# A nanobody against a MerR regulator, one mutant at a time

The starting design is a 114-residue nanobody (VHH) that sits on a mostly helical patch of its target, a DNA-binding MerR transcriptional regulator from the Rhizobium/Agrobacterium group.

Target sequence: MDAFSIGEAAGRLALSPHTLRYYERAGLLDMVARNSAGRRVYTDADLHWISLLMCLRSSGMPIANMKKFSNLVRAGLSNVPDRIALLEQHRAKVVADMAALQSALTIIDGKLQRYRGISNENQIAR

Starting nanobody: DVQLQESGGGLVQAGGSLRLSCAASGSLLNALIVGWWRQAPGKEREFVARIFLASIIKLADSVKGRFTISIDSAENTLALQMNRLKPEDTAVYYCFALNEKSYWGQGTQVTVSS

A model of the two together, with the target as the first chain:
């Protein structure tokens, strides 16, 4: 059971077929083997690869950088330092985004505290 | 390797509820995808519900509004709450996790009588 069509792979990952075809057109699936008819045949390892791509995309990695990462992976292990550098750059972006979201949450919490305070004062005055 | 063990299956009348549970030997929070698939007799295994990155939930259209998926990180279990069950929900339900490899449980039978 270790060979899936594109539709079966999308189903296993709970992705729309459009998302998986987009990854294909963007060159992110070039390491996936093709059968004699030229169609991609997906394995469990390919499903893991695609779920990693989903992680990178959902955390804000640009498609161009995902393509660069995919090409480095396909080229073999001699370029591990380049893979590390690319992932470190992305990690820094994720950390910055988390900090920005935390700052926004602090502001939101302050507004909630103020409005809850106003609601309490209105109840007491009534 | 991760070992997955489902429980909570059984026989229930249409309209009833069941709660499936999946215990894992490794942390479910470390998996990219955890979820539930099901297989009815003579059919291919089909998607039911999953959690991506421990927080992003997707449900199959056929179960939206009826099923809820969650992780109890303290007990390291994945749950599927199934409400308003229909005869077409009858299947073997499999717990699934994906990290470096795909891991499947042995399945638990859910039978919904009309």
């Amino acid at each position: 059971m270790d060979a899936f069509s594109i539709g079966e792979a999308a189903g296993r990952l709970a992705l729309s077929p459009h998302t998986l075809r987009y990854y294909e057109r963007a060159g992110l699936l070039d390491m996936v083997a093709r059968n004699s008819a030229g169609r991609r045949v997906y394995t469990d390892a390919d499903l893991h690869w695609i779920s990693l791509l989903m992680c990178l995309r959902s955390s804000g990695m640009p498609i161009a950088n995902m393509k660069k990462f995919s090409n480095l992976v396909r080229a073999g292990l001699s370029n591990v330092p380049d893979r590390i550098a690319l992932l470190e750059q992305h990690r820094a972006k994720v950390v910055a985004d988390m900090a920005a979201l935390q700052s926004a949450l602090t502001i939101i919490d302050g507004k909630l505290q103020r409005y809850r305070g106003i609601s309490n004062e209105n109840q007491i005055a009534r | 390797d991760v070992q997955l063990q489902e429980s909570g299956g059984g026989l229930v009348q249409a309209g009833g509820s069941l709660r499936l549970s999946c215990a894992a030997s490794g942390s479910l929070l470390n998996a990219l995808i955890v979820g539930w698939w099901r297989q009815a007799p003579g059919k291919e295994r089909e998607f039911v519900a999953r959690i991506f990155l421990a927080s992003i939930i997707k449900l199959a259209d056929s179960v939206k509004g009826r099923f809820t998926i969650s992780i109890d990180s303290a007990e390291n279990t994945l749950a599927l709450q199934m409400n308003r069950l229909k005869p077409e929900d009858t299947a073997v339900y499999y717990c699934f996790a994906l990290n470096e490899k795909s891991y499947w449980g042995q399945g638990t039978q859910v039978t919904v009588s009309s």

Numbering runs sequentially along each chain and follows no antibody scheme. All structures and binding changes here are computed predictions, unconfirmed by measurement.

In CDR1, Leu32 rests on target Ser51 and Ile33 on target Leu13. In CDR2, Phe52 covers target Met54 and Cys55, and Leu53 also meets that cysteine. Arg50 lies against target Ala14, whose backbone hydrogen-bonds to binder Lys58. In CDR3, Leu98 touches target Leu47, while the Asn99 backbone and Ser102 hydrogen-bond to target His48 and Asp44, respectively. The framework adds Trp37 and Trp104 on target Arg12, and Phe47 on target Ala14.

Each mutant is made from, and compared with, the best nanobody so far, called the parent.

## Leu98Gln/Asn99Tyr/Ser102Leu

Q: Does Leu98Gln/Asn99Tyr/Ser102Leu favour or disfavour binding?

A: It is predicted to disfavour binding strongly, so the parent stays. A polar side chain replaces the leucine on target Leu47, the hydroxyl bonded to target Asp44 disappears, and a bulky ring arrives near target His48. Any of these could hurt, and the mutant has no reliable modelled placement.

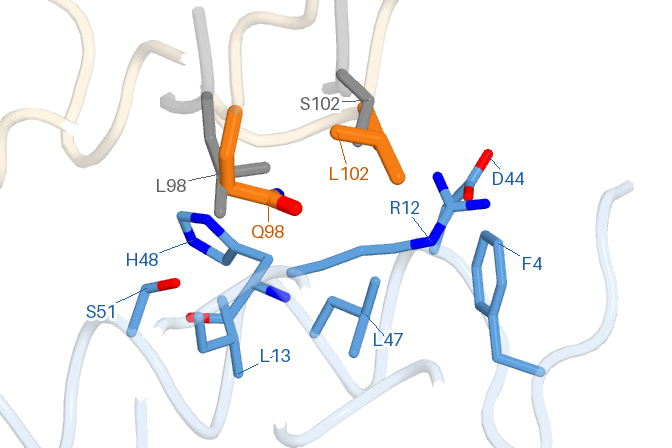
Leu98Gln and Ser102Leu near target Asp44, Leu47 and His48, with old side chains in gray, new ones in orange and target residues in blue. Only one of the repeated predictions is pictured each time, with dashes for its possible hydrogen bonds; the text counts only contacts that most of the models share.

## Ile56Lys

Q: Is Ile56Lys positive, negative or null for affinity?

A: Null, the prediction suggests, and it is not kept. Ile56 has no consistent contact, whereas lysine hydrogen-bonds to target Ser58. A bond at the rim may earn little because water can satisfy both partners equally well.

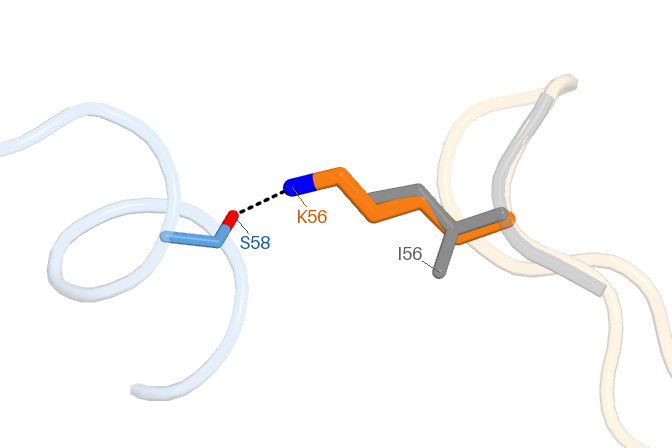
Ile56Lys beside target Ser58.

## Leu32Ile/Arg50Gly/Lys58Ile

Q: Does Leu32Ile/Arg50Gly/Lys58Ile improve complementarity at the interface?

A: No, predicted binding worsens sharply, and the mutant is dropped. It finds no convincing position on the target. Glycine removes the side chain lying on target Ala14, and isoleucine cannot replace the lysine's bond to that residue's backbone. Altered branching against target Ser51 may also contribute.

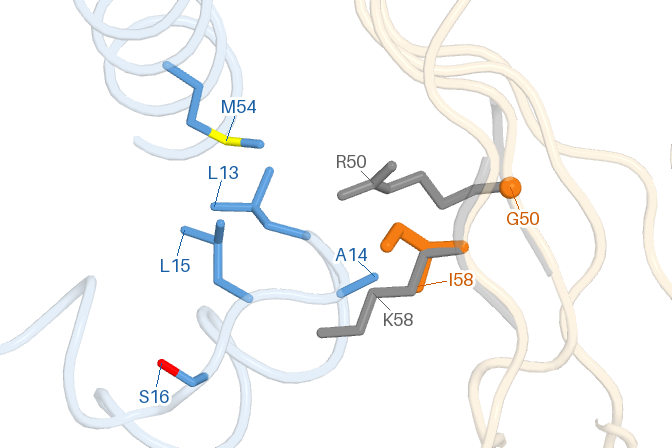
Lys58Ile and Arg50Gly, overlaid on the parent's pose, near target Leu13, Ala14 and Leu15.

## Ala31Phe/Leu32Phe/Asn99Gly

Q: What is the binding outcome of Ala31Phe/Leu32Phe/Asn99Gly?

A: Improved binding is predicted, and this becomes the parent. Where Leu32 reached only target Ser51, Phe32 spreads across target His48, Ser51, Leu52 and Cys55. Position 31 still makes no lasting contact, Gly99 keeps the backbone bond to target His48, and binder Phe52 leaves target Cys55. The broad ring on the helix is a plausible cause, though the mutations are not separated here.

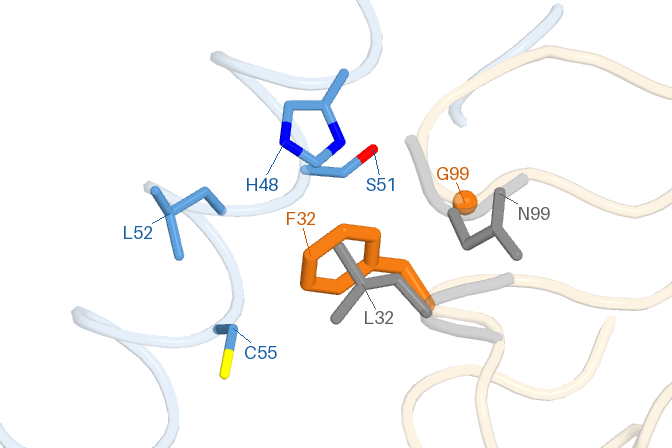
Leu32Phe and Asn99Gly with target His48, Ser51, Leu52 and Cys55.

## Arg50Leu/Leu53Ser

Q: Suppose Arg50Leu/Leu53Ser were introduced. What would happen to binding?

A: It would be expected to weaken greatly, so the parent stands. Arg50 lies along target Ala14 and Leu53 on target Cys55, but the mutant cannot be placed with confidence. Both replacements are shorter and may leave those surfaces uncovered.

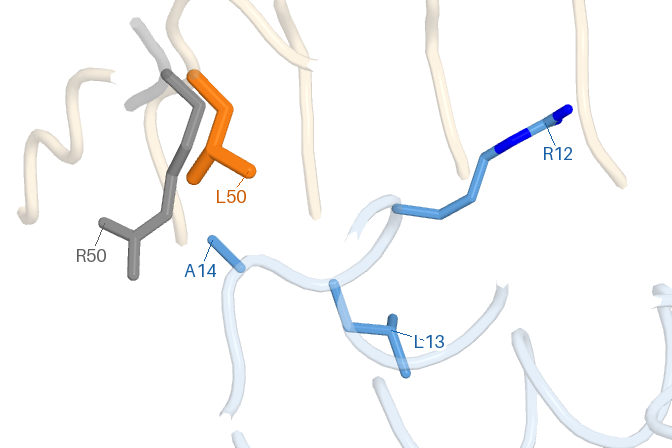
Arg50Leu near target Arg12, Leu13 and Ala14.

## Phe32Gln/Glu100Thr

Q: Is binding favoured or disfavoured by Phe32Gln/Glu100Thr?

A: It is disfavoured in the prediction, and the pair is set aside. Gln32 touches and hydrogen-bonds to target Ser51 but gives up the ring's other contacts. Position 100 stays marginal, and binder Phe52 regains target Cys55. A polar bond seems a poor exchange for broad packing here.

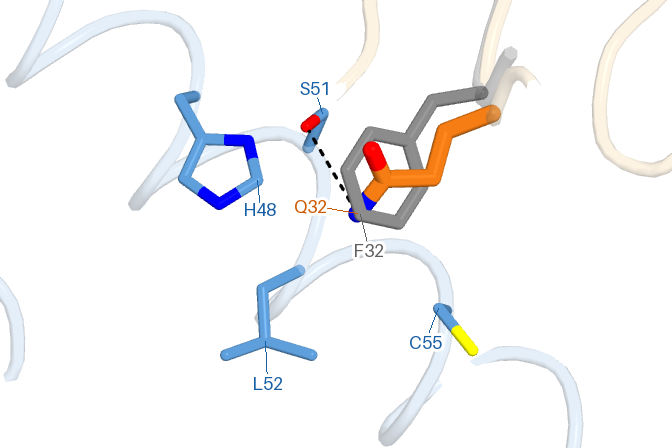
Phe32Gln against target His48, Ser51, Leu52 and Cys55.

## Phe96Val/Leu98Thr

Q: How does Phe96Val/Leu98Thr rate for affinity?

A: Negative, by prediction, so the parent remains. Val96 loses the phenylalanine's contact with target Arg12, and Thr98 leaves target Leu47, only grazing target Leu13 and Ser51. Binder Glu100 settles on target His48, but Ser102 loses its bond to target Asp44. The smaller side chains probably underfill this region.

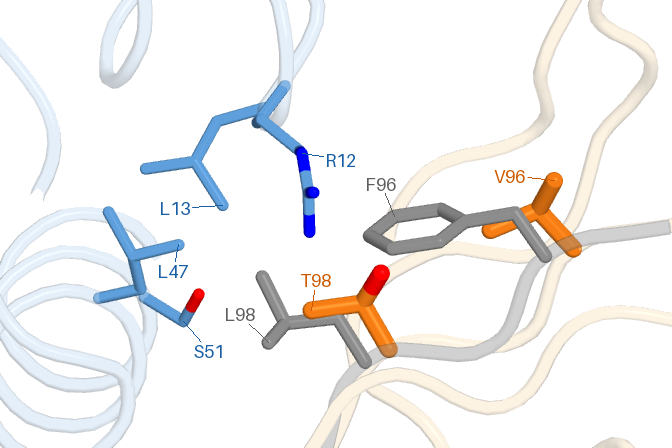
Leu98Thr and Phe96Val with target Arg12, Leu13, Leu47 and Ser51.

## Phe52Ala/Lys58Tyr/Glu100Trp

Q: Does Phe52Ala/Lys58Tyr/Glu100Trp improve the fit to the target?

A: No, modelled binding is far worse, and the mutant is discarded. It removes the ring on target Met54 and the lysine bonded to target Ala14, while adding bulk near target His48. With no trustworthy bound structure, the cause stays open.

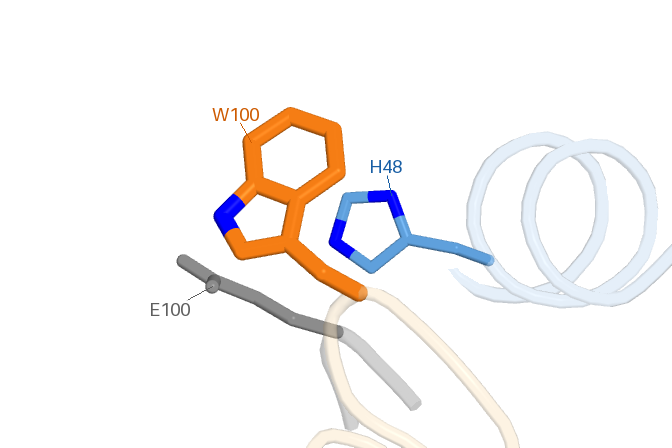
Glu100Trp beside target His48.

## Glu100Gln

Q: How would you characterise binding after Glu100Gln?

A: Essentially unchanged in the prediction, so Glu100 stays. Glutamate skims target Asp44 and His48, and glutamine skims only the histidine. Binder Phe52 and Lys58 gain packing on target Cys55 and Ala14, respectively, without evident benefit. The charge at position 100 appears to matter little.

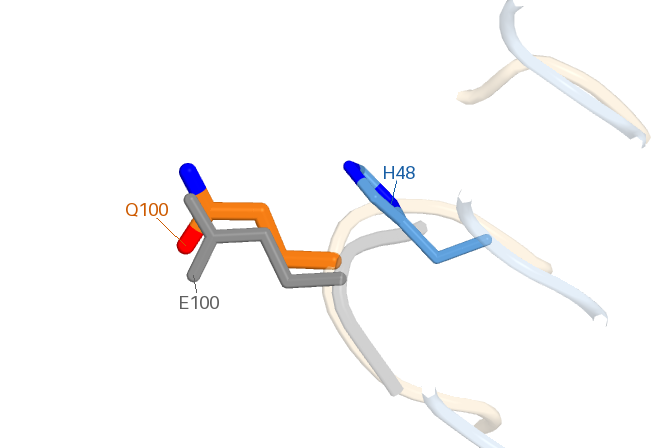
Glu100Gln beside target His48.

## Phe32Leu/Glu100Gly

Q: What would happen to binding with Phe32Leu/Glu100Gly?

A: It is predicted to weaken greatly, and neither mutation is kept. Leu32 holds target Ser51 and Cys55 but misses target His48 and Leu52. Gly100 only brushes target His48, and binder Phe52 picks up target Ser58. Losing the ring again looks costly, although glycine may also loosen CDR3.

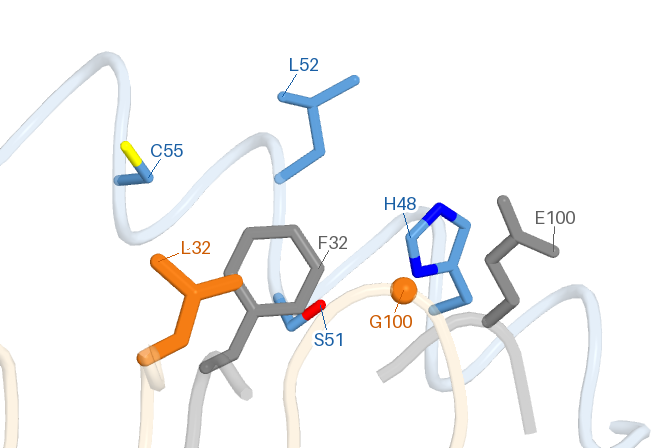
Phe32Leu and Glu100Gly with target His48, Ser51, Leu52 and Cys55.

## Lys58Arg

Q: Does Lys58Arg favour or disfavour binding?

A: It is predicted to do neither, and lysine stays. Arginine makes the same hydrogen bond to the backbone of target Ala14, suggesting that either long, positively charged donor can serve.

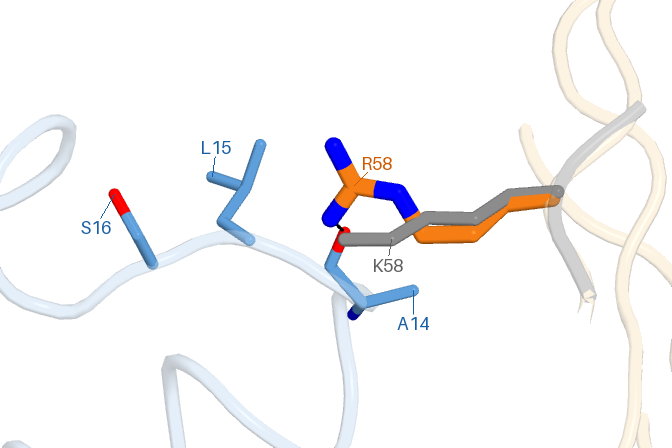
Lys58Arg near target Ala14, Leu15 and Ser16.

## Ile33Phe/Leu98Arg

Q: Is Ile33Phe/Leu98Arg positive, negative or null for affinity?

A: Positive, by prediction, and it becomes the parent. Phe33 keeps target Leu13 and reaches target Met54 as well. Arg98 preserves the packing on target Leu47, adds target His48, and forms a salt bridge with target Asp44 plus a hydrogen bond to its backbone. Arginine seems suited to this spot, with a hydrocarbon stem for the leucine and a charged tip for the acid. The gain comes even though binder Phe96 and Trp104 leave target Arg12 and binder Ser102 loses its bond to target Asp44.

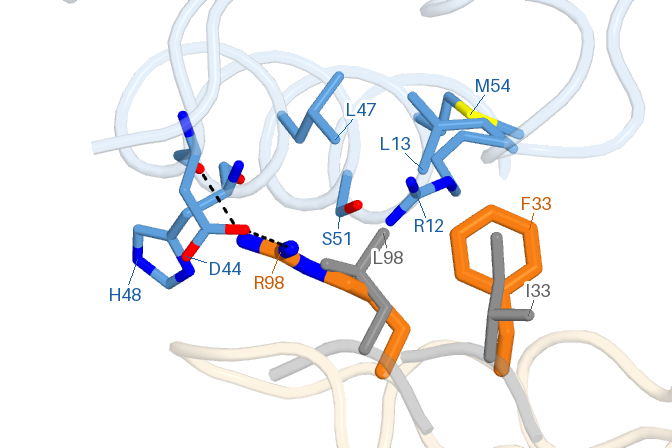
Leu98Arg and Ile33Phe with target Leu13, Asp44, Leu47, His48 and Met54.

## Arg98Tyr

Q: Does Arg98Tyr improve complementarity with the target?

A: No, predicted binding worsens sharply, so Arg98 stays. Tyrosine lies against target Leu47, His48 and Ser51 and hydrogen-bonds to the target backbone at Asp44 and His48, but it cannot form the salt bridge. As the only mutation, it shows that position 98 matters, and suggests that extra contacts cannot replace arginine's charge or flexibility.

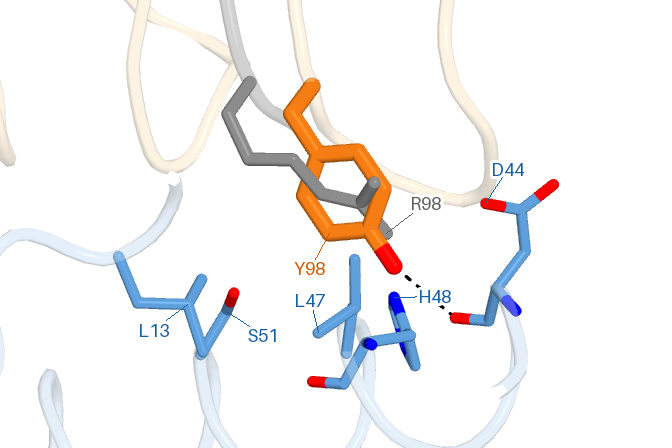
Arg98Tyr among target Asp44, Leu47, His48 and Ser51.

## Phe52Tyr/Leu53Phe

Q: What is the binding outcome of Phe52Tyr/Leu53Phe?

A: Severely impaired binding is predicted, and the parent is retained. In the parent, Phe52 meets target Met54 and Ser58, and Leu53 meets target Cys55. The mutant has no dependable placement. Both changes add bulk, so this part of CDR2 may have little room to spare.

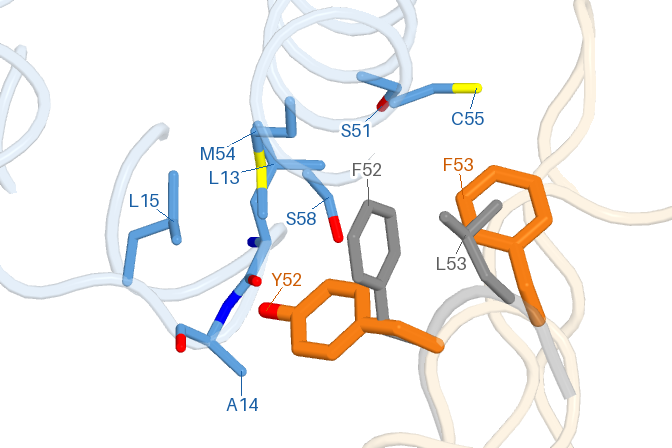
Phe52Tyr and Leu53Phe, overlaid on the parent's pose, near target Met54, Cys55 and Ser58.

## Phe32Thr/Phe33Lys/Arg98Leu

Q: Suppose the binder carried Phe32Thr/Phe33Lys/Arg98Leu. How would binding respond?

A: It would be expected to weaken drastically, and the mutant is dropped. No credible complex emerges. The mutations remove the ring on the target helix, put a charge where Phe33 meets hydrophobic target Leu13 and Met54, and abolish the salt bridge to target Asp44. Each could contribute.

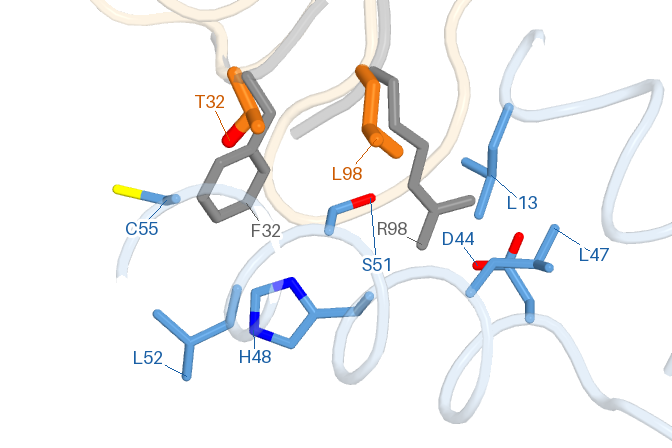
Arg98Leu and Phe32Thr, overlaid on the parent's pose, near target Asp44, Leu47, His48 and Ser51.

## Phe52Leu/Leu53Glu/Phe96Tyr

Q: Is binding favoured or disfavoured by Phe52Leu/Leu53Glu/Phe96Tyr?

A: It is strongly disfavoured in the prediction, so the parent stands. The mutant's position on the target is uncertain. Since Phe96 has no stable contact in this parent, suspicion falls on the lost ring over target Met54 and the acid replacing leucine at target Cys55, where burying a charge would be costly.

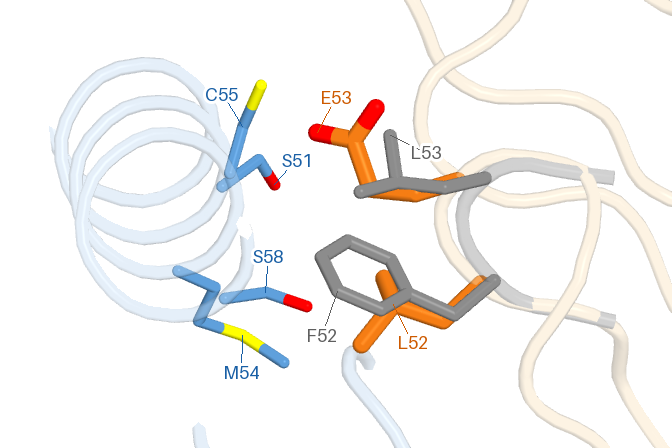
Phe52Leu and Leu53Glu, overlaid on the parent's pose, near target Met54, Cys55 and Ser58.

## Phe33Ile/Val34Thr/Arg98Ile

Q: How does Phe33Ile/Val34Thr/Arg98Ile rate for affinity?

A: Negative, as computed, and it is not kept. Ile33 retains only target Leu13 and Ile98 only target Leu47, while position 34 stays out of steady contact. Target Ala14 loses its packing with binder Phe47 and its bond to binder Lys58. Binder Trp37 and Phe96 gain target Arg12, but binder Arg45 brings a like charge near it. The lost salt bridge is probably only part of the cost.

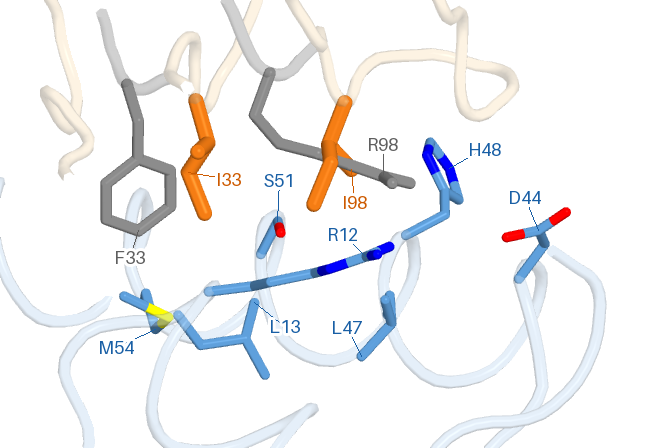
Arg98Ile and Phe33Ile with target Arg12, Leu13, Asp44, Leu47 and Met54.

## Ser102Gly

Q: Does Ser102Gly improve the fit at the interface?

A: Yes, predicted binding improves, and the mutation is kept. Serine and glycine both merely graze target Asp44, so the local contact does not explain the gain. Elsewhere, binder Trp37 and Trp104 settle on target Arg12 and binder Phe52 on target Cys55. Arg98 loses its bond to the backbone of target Asp44 but keeps the salt bridge. Glycine may let the nanobody seat itself a little differently.

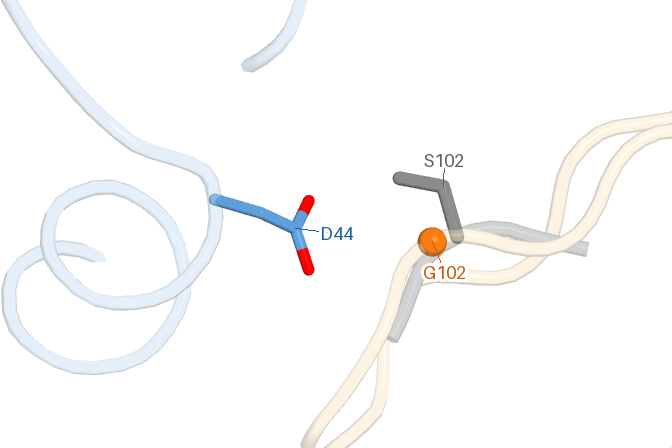
Ser102Gly beside target Asp44.

## The resulting design

The best design overall carries Ala31Phe/Leu32Phe/Ile33Phe/Leu98Arg/Asn99Gly/Ser102Gly. It is predicted to bind far better than the starting nanobody, with a confidently modelled interface.

Final sequence: DVQLQESGGGLVQAGGSLRLSCAASGSLLNFFFVGWWRQAPGKEREFVARIFLASIIKLADSVKGRFTISIDSAENTLALQMNRLKPEDTAVYYCFARGEKGYWGQGTQVTVSS

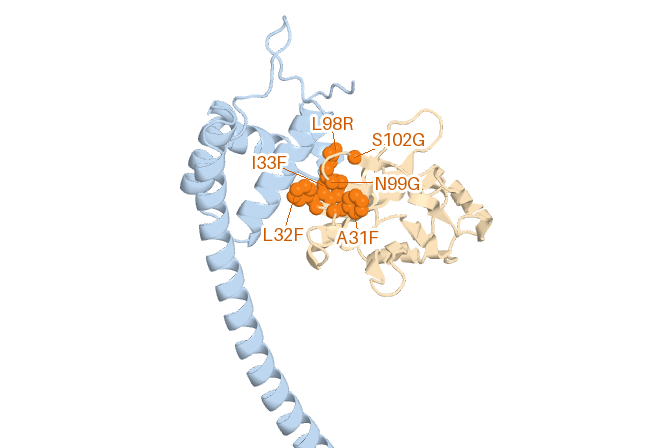
The whole final complex, with the target in pale blue, the binder in pale orange and side chains that differ from the start as orange spheres.

## What this target wants from a binder

The predictions favour aromatic packing from CDR1 and a positive charge from CDR3. Phe32 spans target His48, Ser51, Leu52 and Cys55, Phe33 covers target Leu13, and Arg98 lies across target Leu47 to pair with target Asp44. The case for arginine rests partly on a single mutation, whereas the rings are only ever changed alongside other residues. With Arg98 present, glycine is preferred to serine at binder position 102.

They also favour keeping the binder's hydrophobic Phe52 and Leu53 on the target's Met54 and Cys55 patch, Phe47 and Arg50 against target Ala14, and lysine or arginine at position 58 to bond with that alanine's backbone. Framework Trp37 and Trp104, never mutated, rest on target Arg12.

The changes to avoid, on these predictions, are smaller or polar residues at binder position 32, uncharged replacements for Arg98, and combinations that alter binder positions 50, 52 or 53. Little is expected from a new hydrogen bond at position 56 or from neutralising Glu100.